The target is a regulatory protein from Clostridioides, or possibly one domain of it, with the sequence: MEFLGTRIRERRKELGLTIEQLSEKIDIGYNHLSNIERGRKIPSLSTFLELINALDISADIILKDSVEHVKPNVLNEITNKLEDLNPDQLRTVEEVLTVLIKNLKYLENKD

The site spans helices and their adjoining loops between Arg12 and Thr47, and mixes charged, polar and hydrophobic side chains.

The binder is an antibody Fv with the starting sequences: VH: QVQLVQSGAEVKKPGASVKVSCKAFGYTSTDAQIHWVRQAPGQGLEWVGWISIYSGKTNYAQKFQGRVTMTRDTSISTAYMELSRLRSDDTAVYYCARADERSPDKFIWGQGTMVTVSS VL: DIQMTQSPSSVSASVGDRVTIACRASESVEGSVNWYQQRPGKAPQLLIYAADYLQSGVPSRFSGSGSGTDFTLTINSLQPEDFATYYCQQIFGRRVTFGGGTKLEIK

Folding the sequences together gives this model.
């Protein structure tokens, strides 16, 4: 989590933005964004997507060290969460993941 | 020691204006906001708005739009809240608050300023 | 603006009791909820920040929990000094909002 927050802060500073300016851009409180950058809070998926769009950076770059270090555990946890779902619930999860993956790949290609 | 010290109590008549000051001590950064919160007697806490110390930008609660003006003077580390066209239901204690530099979830509060509006 | 609905508005309890106060946000506030204690005639004092972190100097009988929209403050084994009014506050949004308050009275 510290890696995610640090990468967000570094990119914000590269763009010359204050915390106040970025928080205004993505419509969240100054204090909440400051805590995300300090690694004290994990952003929701929705807040994360707004951040990477506002920072014009791919999700893969922001998540690089976090995902690579914990990828096997994350996949196992996702599998465990899915084991108890019925077919309709799984269909809903698949639909959300499809949209998420498309968005992550779009940001990767946006140069 | 970080702290906020506010100006003293005020008594005003309806239709007048009041300006409350809030001086900050022990802070090193201007990338922060000063919030104003009021509390009428026997009532809950009500957010009035904030002012950015660095930029001077403001954000006011809808209820106070057009009647509140927040300013600051960075040379003396002081923020101001002015409320105009006072009416009796503006009687309240007015607090200023600022995020702690180490833990921005935390607010450090001033001691409060009692504003009484009576004829 | 994000509404914070606090319940109950008052509670009557005895020294030694366990009390739970709830706060519900009208939309997710991502754990950016503070809890304050206010004694009569005093400024509000921070008890809990970031939903579940205890402020320095606050007794361990106080705890916070919750995520998303539903948050609670719990006081284990009430003491005489705990009879006060309690407020939740969200700081997730660009505009701050408070719950309506919960007055904790001695039975």
């Amino acid at each position: 989590m510290e890696f995610l927050g640090t990468r967000i802060r570094e990119r914000r500073k590269e763009l010359g933005l204050t915390i106040e300016q970025l928080s205004e851009k993505i419509d969240i409180g100054y204090n909440h964004l400051s805590n995300i950058e300090r690694g004290r809070k994990i952003p929701s998926l929705s807040t994360f997507l707004e951040l990477i769009n506002a920072l014009d950076i791919s999700a893969d770059i922001i998540l690089k060290d976090s995902v690579e270090h914990v990828k096997p555990n994350v996949l196992n946890e996702i599998t465990n969460k899915l084991e108890d779902l019925n077919p309709d619930q799984l269909r809903t999860v698949e639909e959300v993941l499809t949209v998420l993956i498309k968005n992550l790949k779009y940001l990767e290609n946006k140069d | 020691q970080v702290q906020l010290v506010q100006s003293g109590a005020e008594v005003k008549k309806p239709g007048a204006s009041v300006k409350v000051s809030c001086k900050a001590f022990g802070y090193t950064s201007t990338d922060a906001q000063i919030h104003w919160v009021r509390q009428a007697p026997g009532q809950g806490l009500e957010w009035v708005g904030w002012i950015s110390i660095y930029s001077g930008k403001t954000n006011y609660a809808q209820k106070f739009q057009g009647r509140v003006t927040m300013t600051r003077d960075t040379s003396i580390s002081t923020a101001y809240m002015e409320l105009s066209r006072l009416r009796s239901d503006d009687t309240a204690v007015y607090y200023c608050a600022r995020a702690d530099e180490r833990s921005p979830d935390k607010f450090i509060w001033g001691q409060g300023t009692m504003v009484t509006v009576s004829s | 603006d994000i509404q914070m609905t606090q319940s109950p508005s008052s509670v009557s309890a005895s020294v030694g009791d366990r009390v739970t106060i709830a706060c519900r946000a009208s939309e997710s506030v991502e754990g950016s909820v503070n809890w304050y204690q206010q004694r009569p005639g005093k400024a509000p004092q921070l008890l809990i920040y970031a939903a579940d972190y205890l402020q320095s100097g606050v007794p361990s009988r106080f705890s916070g929990s919750g995520s998303g929209t539903d948050f609670t403050l719990t006081i284990n084994s009430l003491q005489p000094e705990d009879f006060a009014t309690y407020y939740c506050q969200q700081i997730f949004g660009r505009r701050v909002t408070f719950g309506g308050g919960t007055k904790l009275e001695i039975k």

Heavy and light chain residues carry the prefixes H: and L:, unprefixed residues belong to the target, and numbering is sequential along each chain. All structures and effects on binding come from computational prediction, not measurement. Each variant is built on and compared with the template, the best design so far.

L:Gly31 to Asp, in CDR-L1, is predicted to make the binder inferior to the starting template. The mutation adds a negative charge and reduces backbone freedom, but neither design is placed reliably on the target, so contacts cannot explain the result.

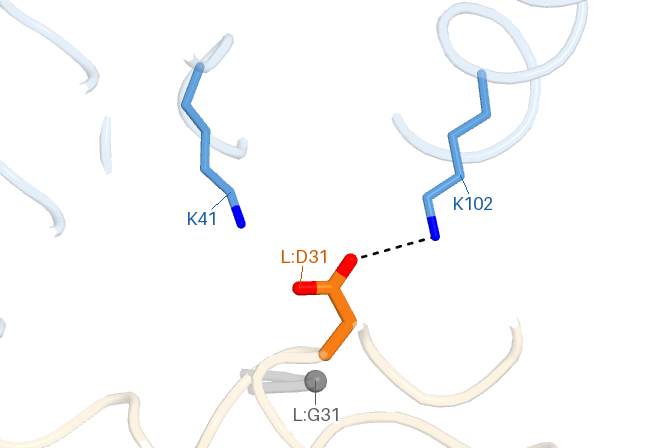
L:Gly31 to Asp near Lys41 and Lys102, with the old binder laid onto the new pose, the old residue in gray, the new in orange and target residues in blue. Here and below, any dashes link polar atoms that lie close in one sampled model; some don't hold up in repeat predictions, and the text doesn't count them.

With L:Phe92 to Gly, in CDR-L3, the binder is expected to rank below the template. Removing the aromatic ring may cost packing surface, although the binding mode remains too uncertain to identify a partner.

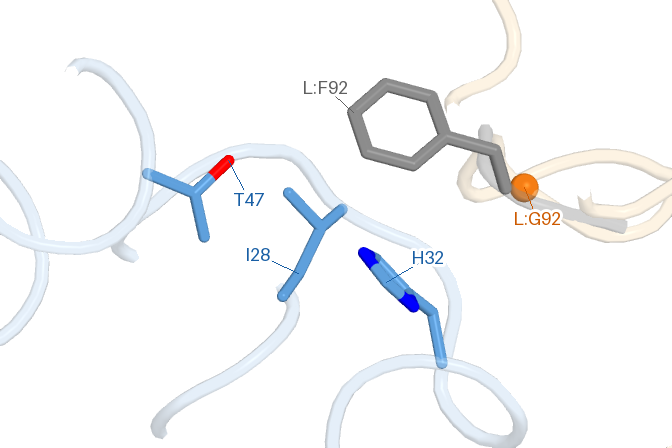
L:Phe92 to Gly, with target Ile28, His32 and Thr47.

The computed interaction is essentially unaffected by H:Asp31 to Ser together with H:Lys57 to Ser. These mutations remove opposite charges from CDR-H1 and CDR-H2. Without a dependable pose, the tie says little about either position, and the template stays.

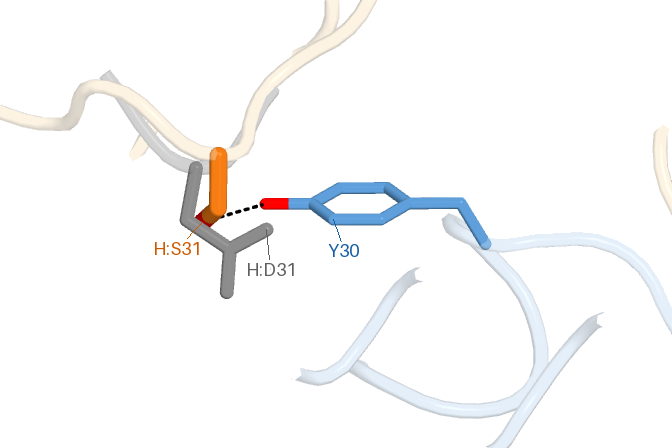
H:Asp31 to Ser near target Tyr30, with the old binder laid onto the new pose.

The modeled complex suggests that L:Ser32 to Lys loosens binding. A long, cationic side chain replaces a small hydroxyl in CDR-L1, but the placement is again uncertain and the cause unresolved.

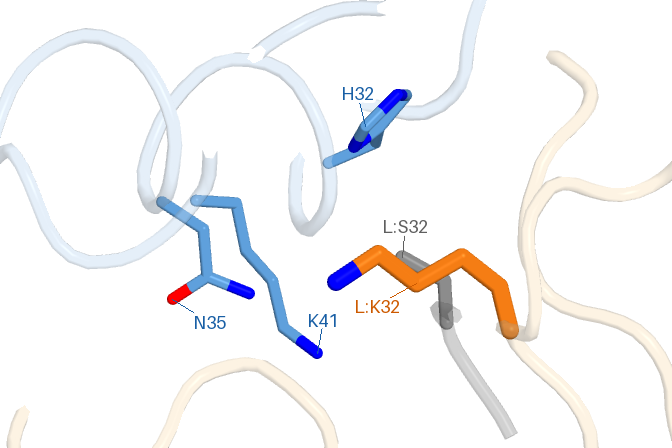
L:Ser32 to Lys, with target His32, Asn35 and Lys41.

Set against the template, the H:Ala99 to Phe variant shows superior predicted binding. The complex now has a defined pose, in which this CDR-H3 ring rests against Asn31. A side chain longer than alanine plausibly helps the loop reach the target helix. This variant becomes the template.

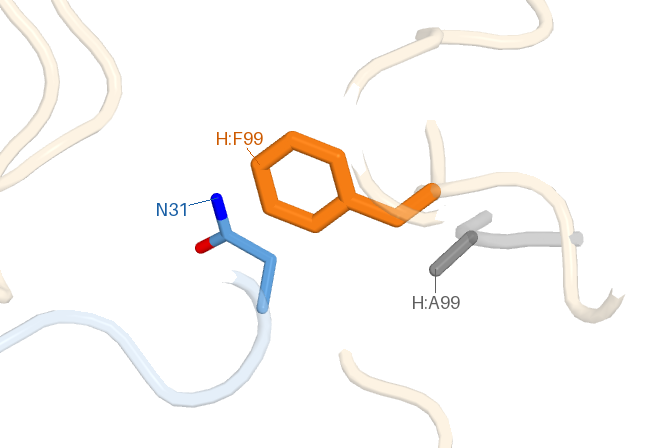
H:Ala99 to Phe, with target Asn31.

L:Ile91 to Gly, in CDR-L3, is predicted to make the binder far superior to the template. The isoleucine backbone hydrogen bonds to Asn31, whereas the glycine backbone pairs with the backbone of His32. Elsewhere, H:Lys57 meets Glu24, and the backbones of H:Glu101 and H:Pro104 bond to Tyr30 and Asn31 respectively, while H:Ser55 releases Glu20. Removing the branched side chain appears to let both chains seat better. The mutation is carried forward.

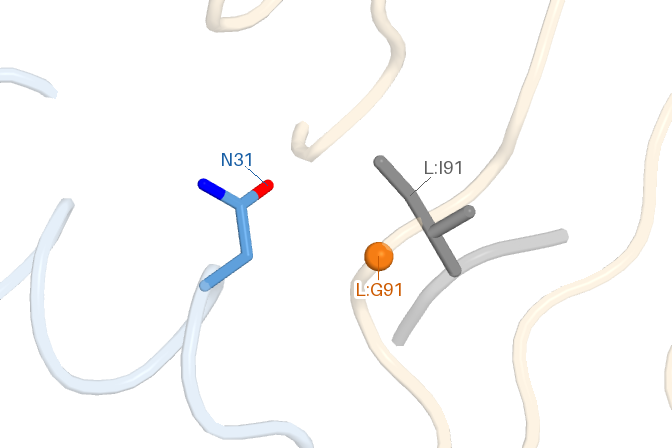
L:Ile91 to Gly, with target Asn31.

With H:Tyr54 to Ile, in CDR-H2, the binder is expected to rank below the template. Tyrosine lies against Thr18 and Gln21, while isoleucine only grazes Thr18. H:Asp31 also loses its packing with Ile19 and its bond to the Glu20 backbone, and H:Ser52 leaves Glu20. The ring's reach probably steadies this whole patch.

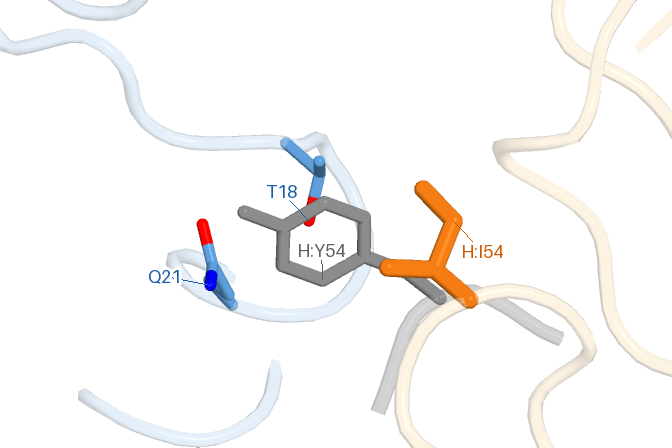
H:Tyr54 to Ile, with target Thr18 and Gln21.

The computed interaction suffers greatly with L:Gly31 to Ser. Serine presses against Lys41, which glycine only brushes, and H:Glu101 gains contact with Ile19 and L:Tyr49 a hydrogen bond to Arg40. However, the hydrogen bonds from L:Ser32 to Asn35, L:Ala50 to Lys41 and L:Gly91 to His32 disappear. Since aspartate also fares poorly here, CDR-L1 may need the small size or backbone freedom of glycine.

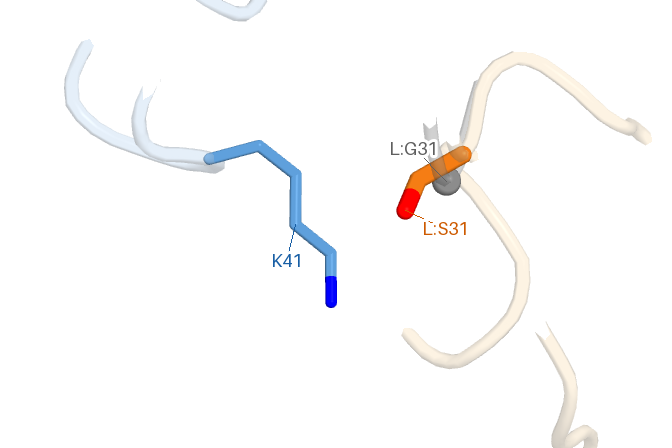
L:Gly31 to Ser, with target Lys41.

The modeled complex suggests that L:Gly91 to His loosens binding. Histidine hydrogen bonds to Asn31, but the backbone pairing with His32 is lost. H:Ser55 bonds to Glu20 and H:Asp105 engages Asn35 and Lys41, yet H:Asp31 loses contacts with Thr18, Ile19 and Glu20. As with isoleucine, bulk here seems to shift the fit of the entire Fv.

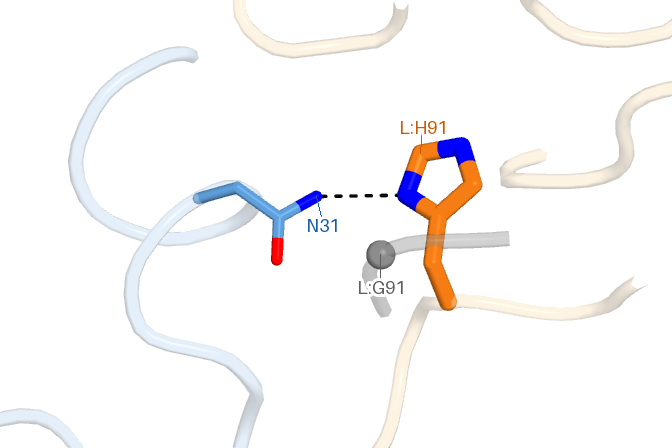
L:Gly91 to His, with target Asn31.

Set against the template, the H:Asp31 to Thr variant shows far inferior predicted binding. Aspartate nestles against Thr18, Ile19 and Tyr30, hydrogen bonding to Tyr30 and to the backbone of Ile19 and Glu20. Threonine keeps only the Thr18 contact. H:Gln33, H:Ser52 and H:Tyr54 also lose packing, and a new salt bridge from L:Arg94 to Asp27 does not compensate. Ile19 and Glu20 begin a helix, where exposed backbone amides suit a carboxylate, so aspartate probably acts as a helix cap.

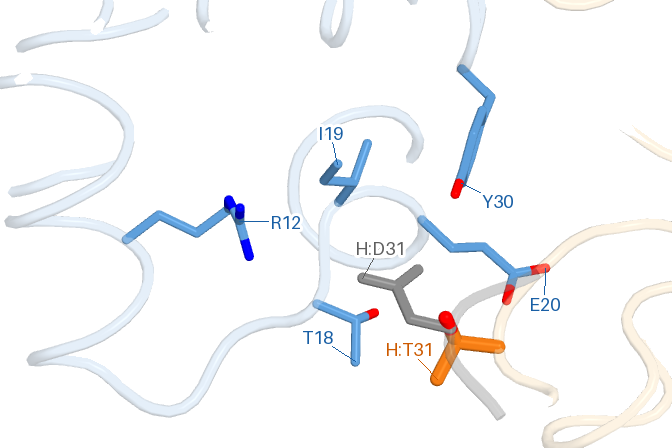
H:Asp31 to Thr, with target Arg12, Thr18, Ile19, Glu20 and Tyr30.

H:Ile34 to Ser, in CDR-H1, is predicted to make the binder superior to the template. Neither residue makes persistent contact with the target, although H:Glu101 now packs against Ile19. This position usually points into the antibody domain, so the benefit may come from an indirect adjustment of the loops. The variant becomes the template.

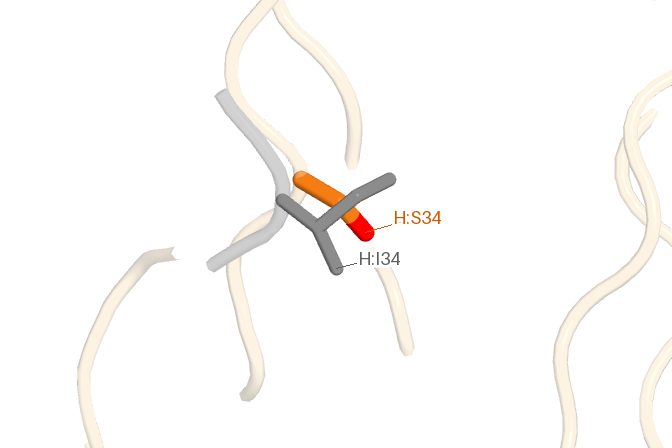
H:Ile34 to Ser, with no target residue close enough to be drawn.

With L:Asn34 to Tyr, in CDR-L1, the binder is expected to rank below the template. Asparagine scarcely reaches Asn31, while tyrosine packs against it and hydrogen bonds to both Asn31 and Asn35. CDR-L2 also gains contacts with Arg40 and Lys41. In exchange, L:Gly91 loses its backbone bond to His32, and packing is lost between L:Glu30 and His32 and between H:Pro104 and Ser34. The fit around His32 apparently matters more than the added bonds.

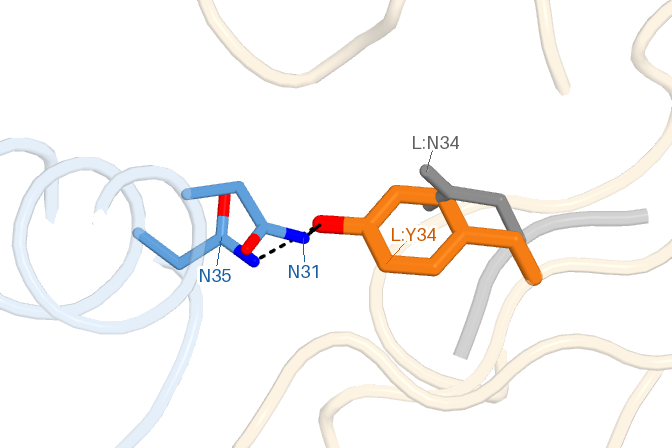
L:Asn34 to Tyr, with target Asn31 and Asn35.

The computed interaction suffers with L:Glu30 to Arg, also in CDR-L1. Glutamate hydrogen bonds to His32, Thr47 and both the side chain and backbone of Ser44. Arginine still lies against His32 and Ser44 but bonds only to the Ser44 side chain. This cluster of hydrogen bond donors probably prefers an acceptor, a role arginine's side chain cannot fill.

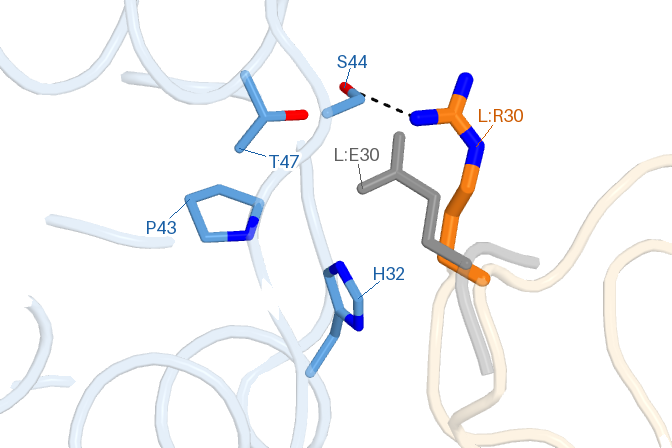
L:Glu30 to Arg, with target His32, Pro43, Ser44 and Thr47.

The modeled complex suggests that H:Asp31 to Leu loosens binding severely. Leucine keeps none of the aspartate's contacts with Thr18, Ile19 and Tyr30. Nearby heavy chain residues find new contacts with Tyr30 and Glu20, but H:Trp50 leaves Glu20, H:Pro104 loses its bond to Ser34 and L:Phe92 leaves Ile28. Leucine resembles aspartate in shape, which points to the carboxylate as the important feature.

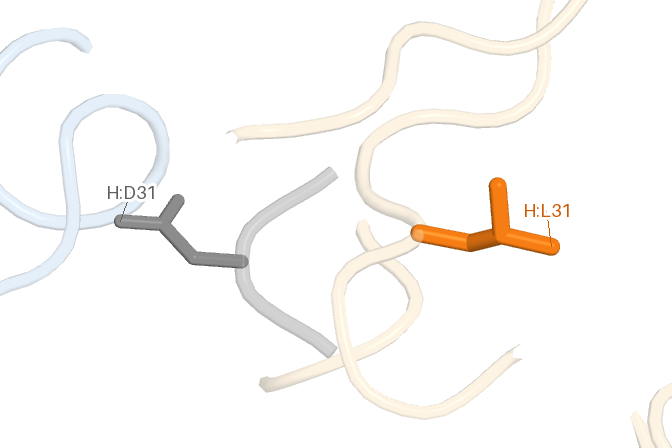
H:Asp31 to Leu, with the old binder laid onto the new pose and no target residue close enough to be drawn.

Set against the template, the variant combining H:Lys106 to Ser and L:Gly93 to Ser shows superior predicted binding. In CDR-H3, serine lightly touches Asn31, where lysine has no lasting contact. In CDR-L3, glycine and serine alike skim Ile28 and Gly29. H:Gln33 gains packing with Glu20 and L:Asn34 a hydrogen bond to Asn31, while L:Phe92 and L:Arg94 each give up an interaction with Ile28. These exchanges do not clearly explain the gain, and neither mutation can be credited alone. Both are carried forward.

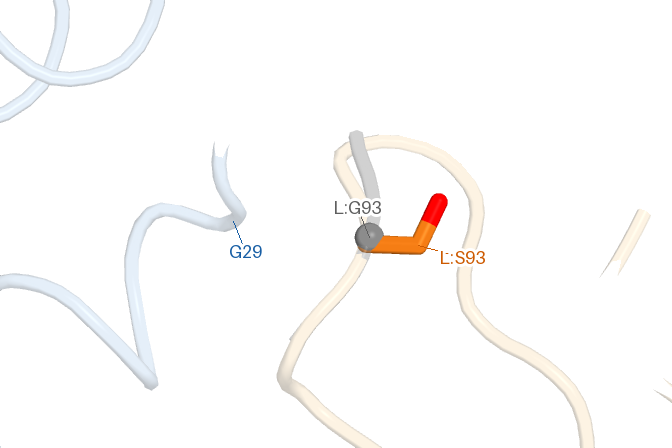
L:Gly93 to Ser, with target Gly29.

H:Asp31 to Ser together with H:Phe99 to Tyr is predicted to make the binder inferior to the template. Tyrosine preserves the ring's packing with Tyr30 and Asn31. Serine retains the Thr18 contact and a backbone bond to Tyr30, but lacks the aspartate's side chain bonds to Ile19, Glu20 and Tyr30. H:Ser52 and H:Tyr54 lose packing, H:Glu101 pairs with Arg12, and L:Arg94 switches its salt bridge from Glu20 to Glu24. The missing helix cap is a plausible cause, although the tyrosine may contribute.

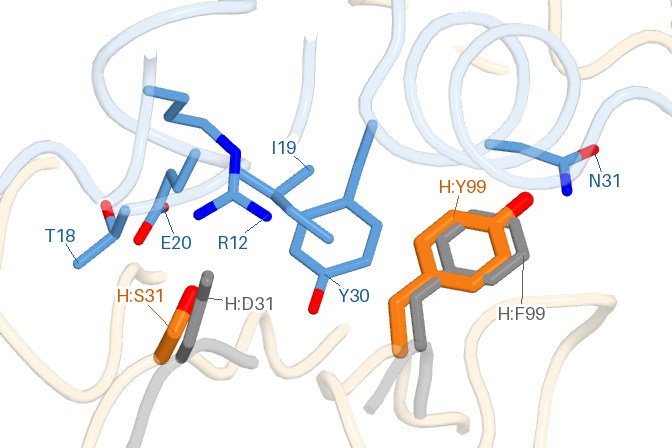
H:Asp31 to Ser and H:Phe99 to Tyr, with target Arg12, Thr18, Ile19, Glu20, Tyr30 and Asn31.

With H:Phe99 to Glu and H:Arg102 to Asn, both in CDR-H3, the binder is expected to rank alongside the template. Glutamate keeps the packing with Tyr30 but not Asn31, neither residue at H:102 engages the target consistently, and L:Ala50 gains packing with Lys41. An aromatic ring at H:99 thus seems dispensable, unless the second mutation offsets its loss. The template is retained.

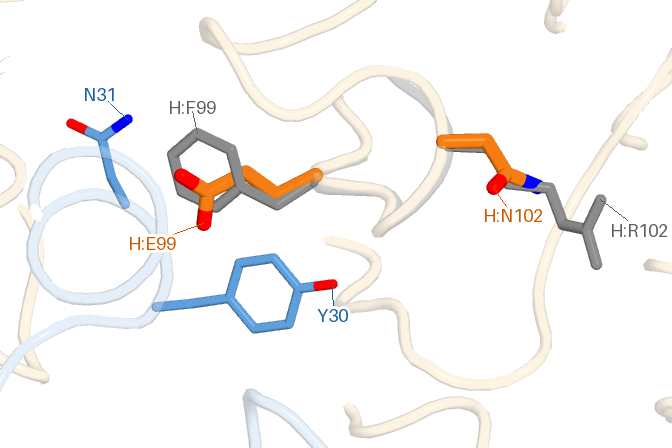
H:Phe99 to Glu and H:Arg102 to Asn, with target Tyr30 and Asn31.

The best design overall carries H:Ile34 to Ser, H:Ala99 to Phe, H:Lys106 to Ser, L:Ile91 to Gly and L:Gly93 to Ser. It has a confidently modeled interface and is predicted to bind far better than the starting design. Its sequences are: VH: QVQLVQSGAEVKKPGASVKVSCKAFGYTSTDAQSHWVRQAPGQGLEWVGWISIYSGKTNYAQKFQGRVTMTRDTSISTAYMELSRLRSDDTAVYYCARFDERSPDSFIWGQGTMVTVSS VL: DIQMTQSPSSVSASVGDRVTIACRASESVEGSVNWYQQRPGKAPQLLIYAADYLQSGVPSRFSGSGSGTDFTLTINSLQPEDFATYYCQQGFSRRVTFGGGTKLEIK

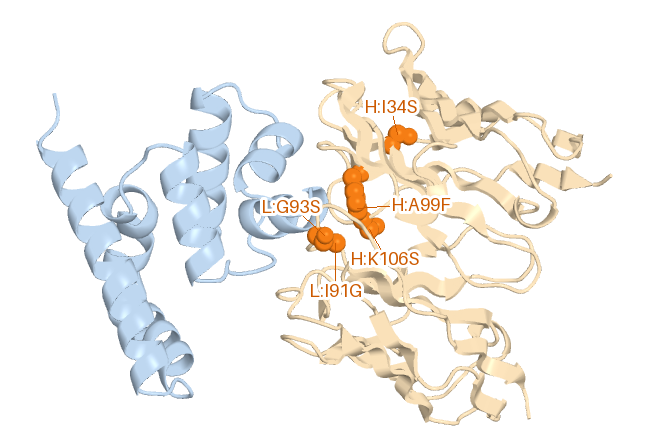
The final complex, with the target in pale blue, the binder in pale orange and the side chains that differ from the start as orange spheres.

For this target, the predictions favor a carboxylate anchor on each chain. H:Asp31 meets Tyr30 and the backbone of Ile19 and Glu20, while L:Glu30 accepts hydrogen bonds around His32 and Ser44. They also favor glycine at L:31 and L:91, which appears to let the light chain sit close, with CDR-L3 pairing backbone to backbone with Gly29 and His32. Tyrosine at H:54 covers Thr18, and H:99 benefits from a side chain large enough to reach the helix bearing Tyr30 and Asn31, though perhaps not necessarily an aromatic one. Serine at H:34 and the paired serines at H:106 and L:93 are favored for less evident reasons. Around this core, the model places salt bridges from H:Lys57 to Glu24, L:Arg94 to Glu20, H:Asp105 to Arg40 and L:Asp52 to Lys41, whose individual contributions are untested.

The predictions disfavor neutral replacements for H:Asp31 once the pose is established, charge reversal at L:30, isoleucine at H:54 and added bulk at L:31, L:34 or L:91. New side chain contacts at those light chain positions do not make up for the accompanying losses, which in each case include the backbone bond to His32.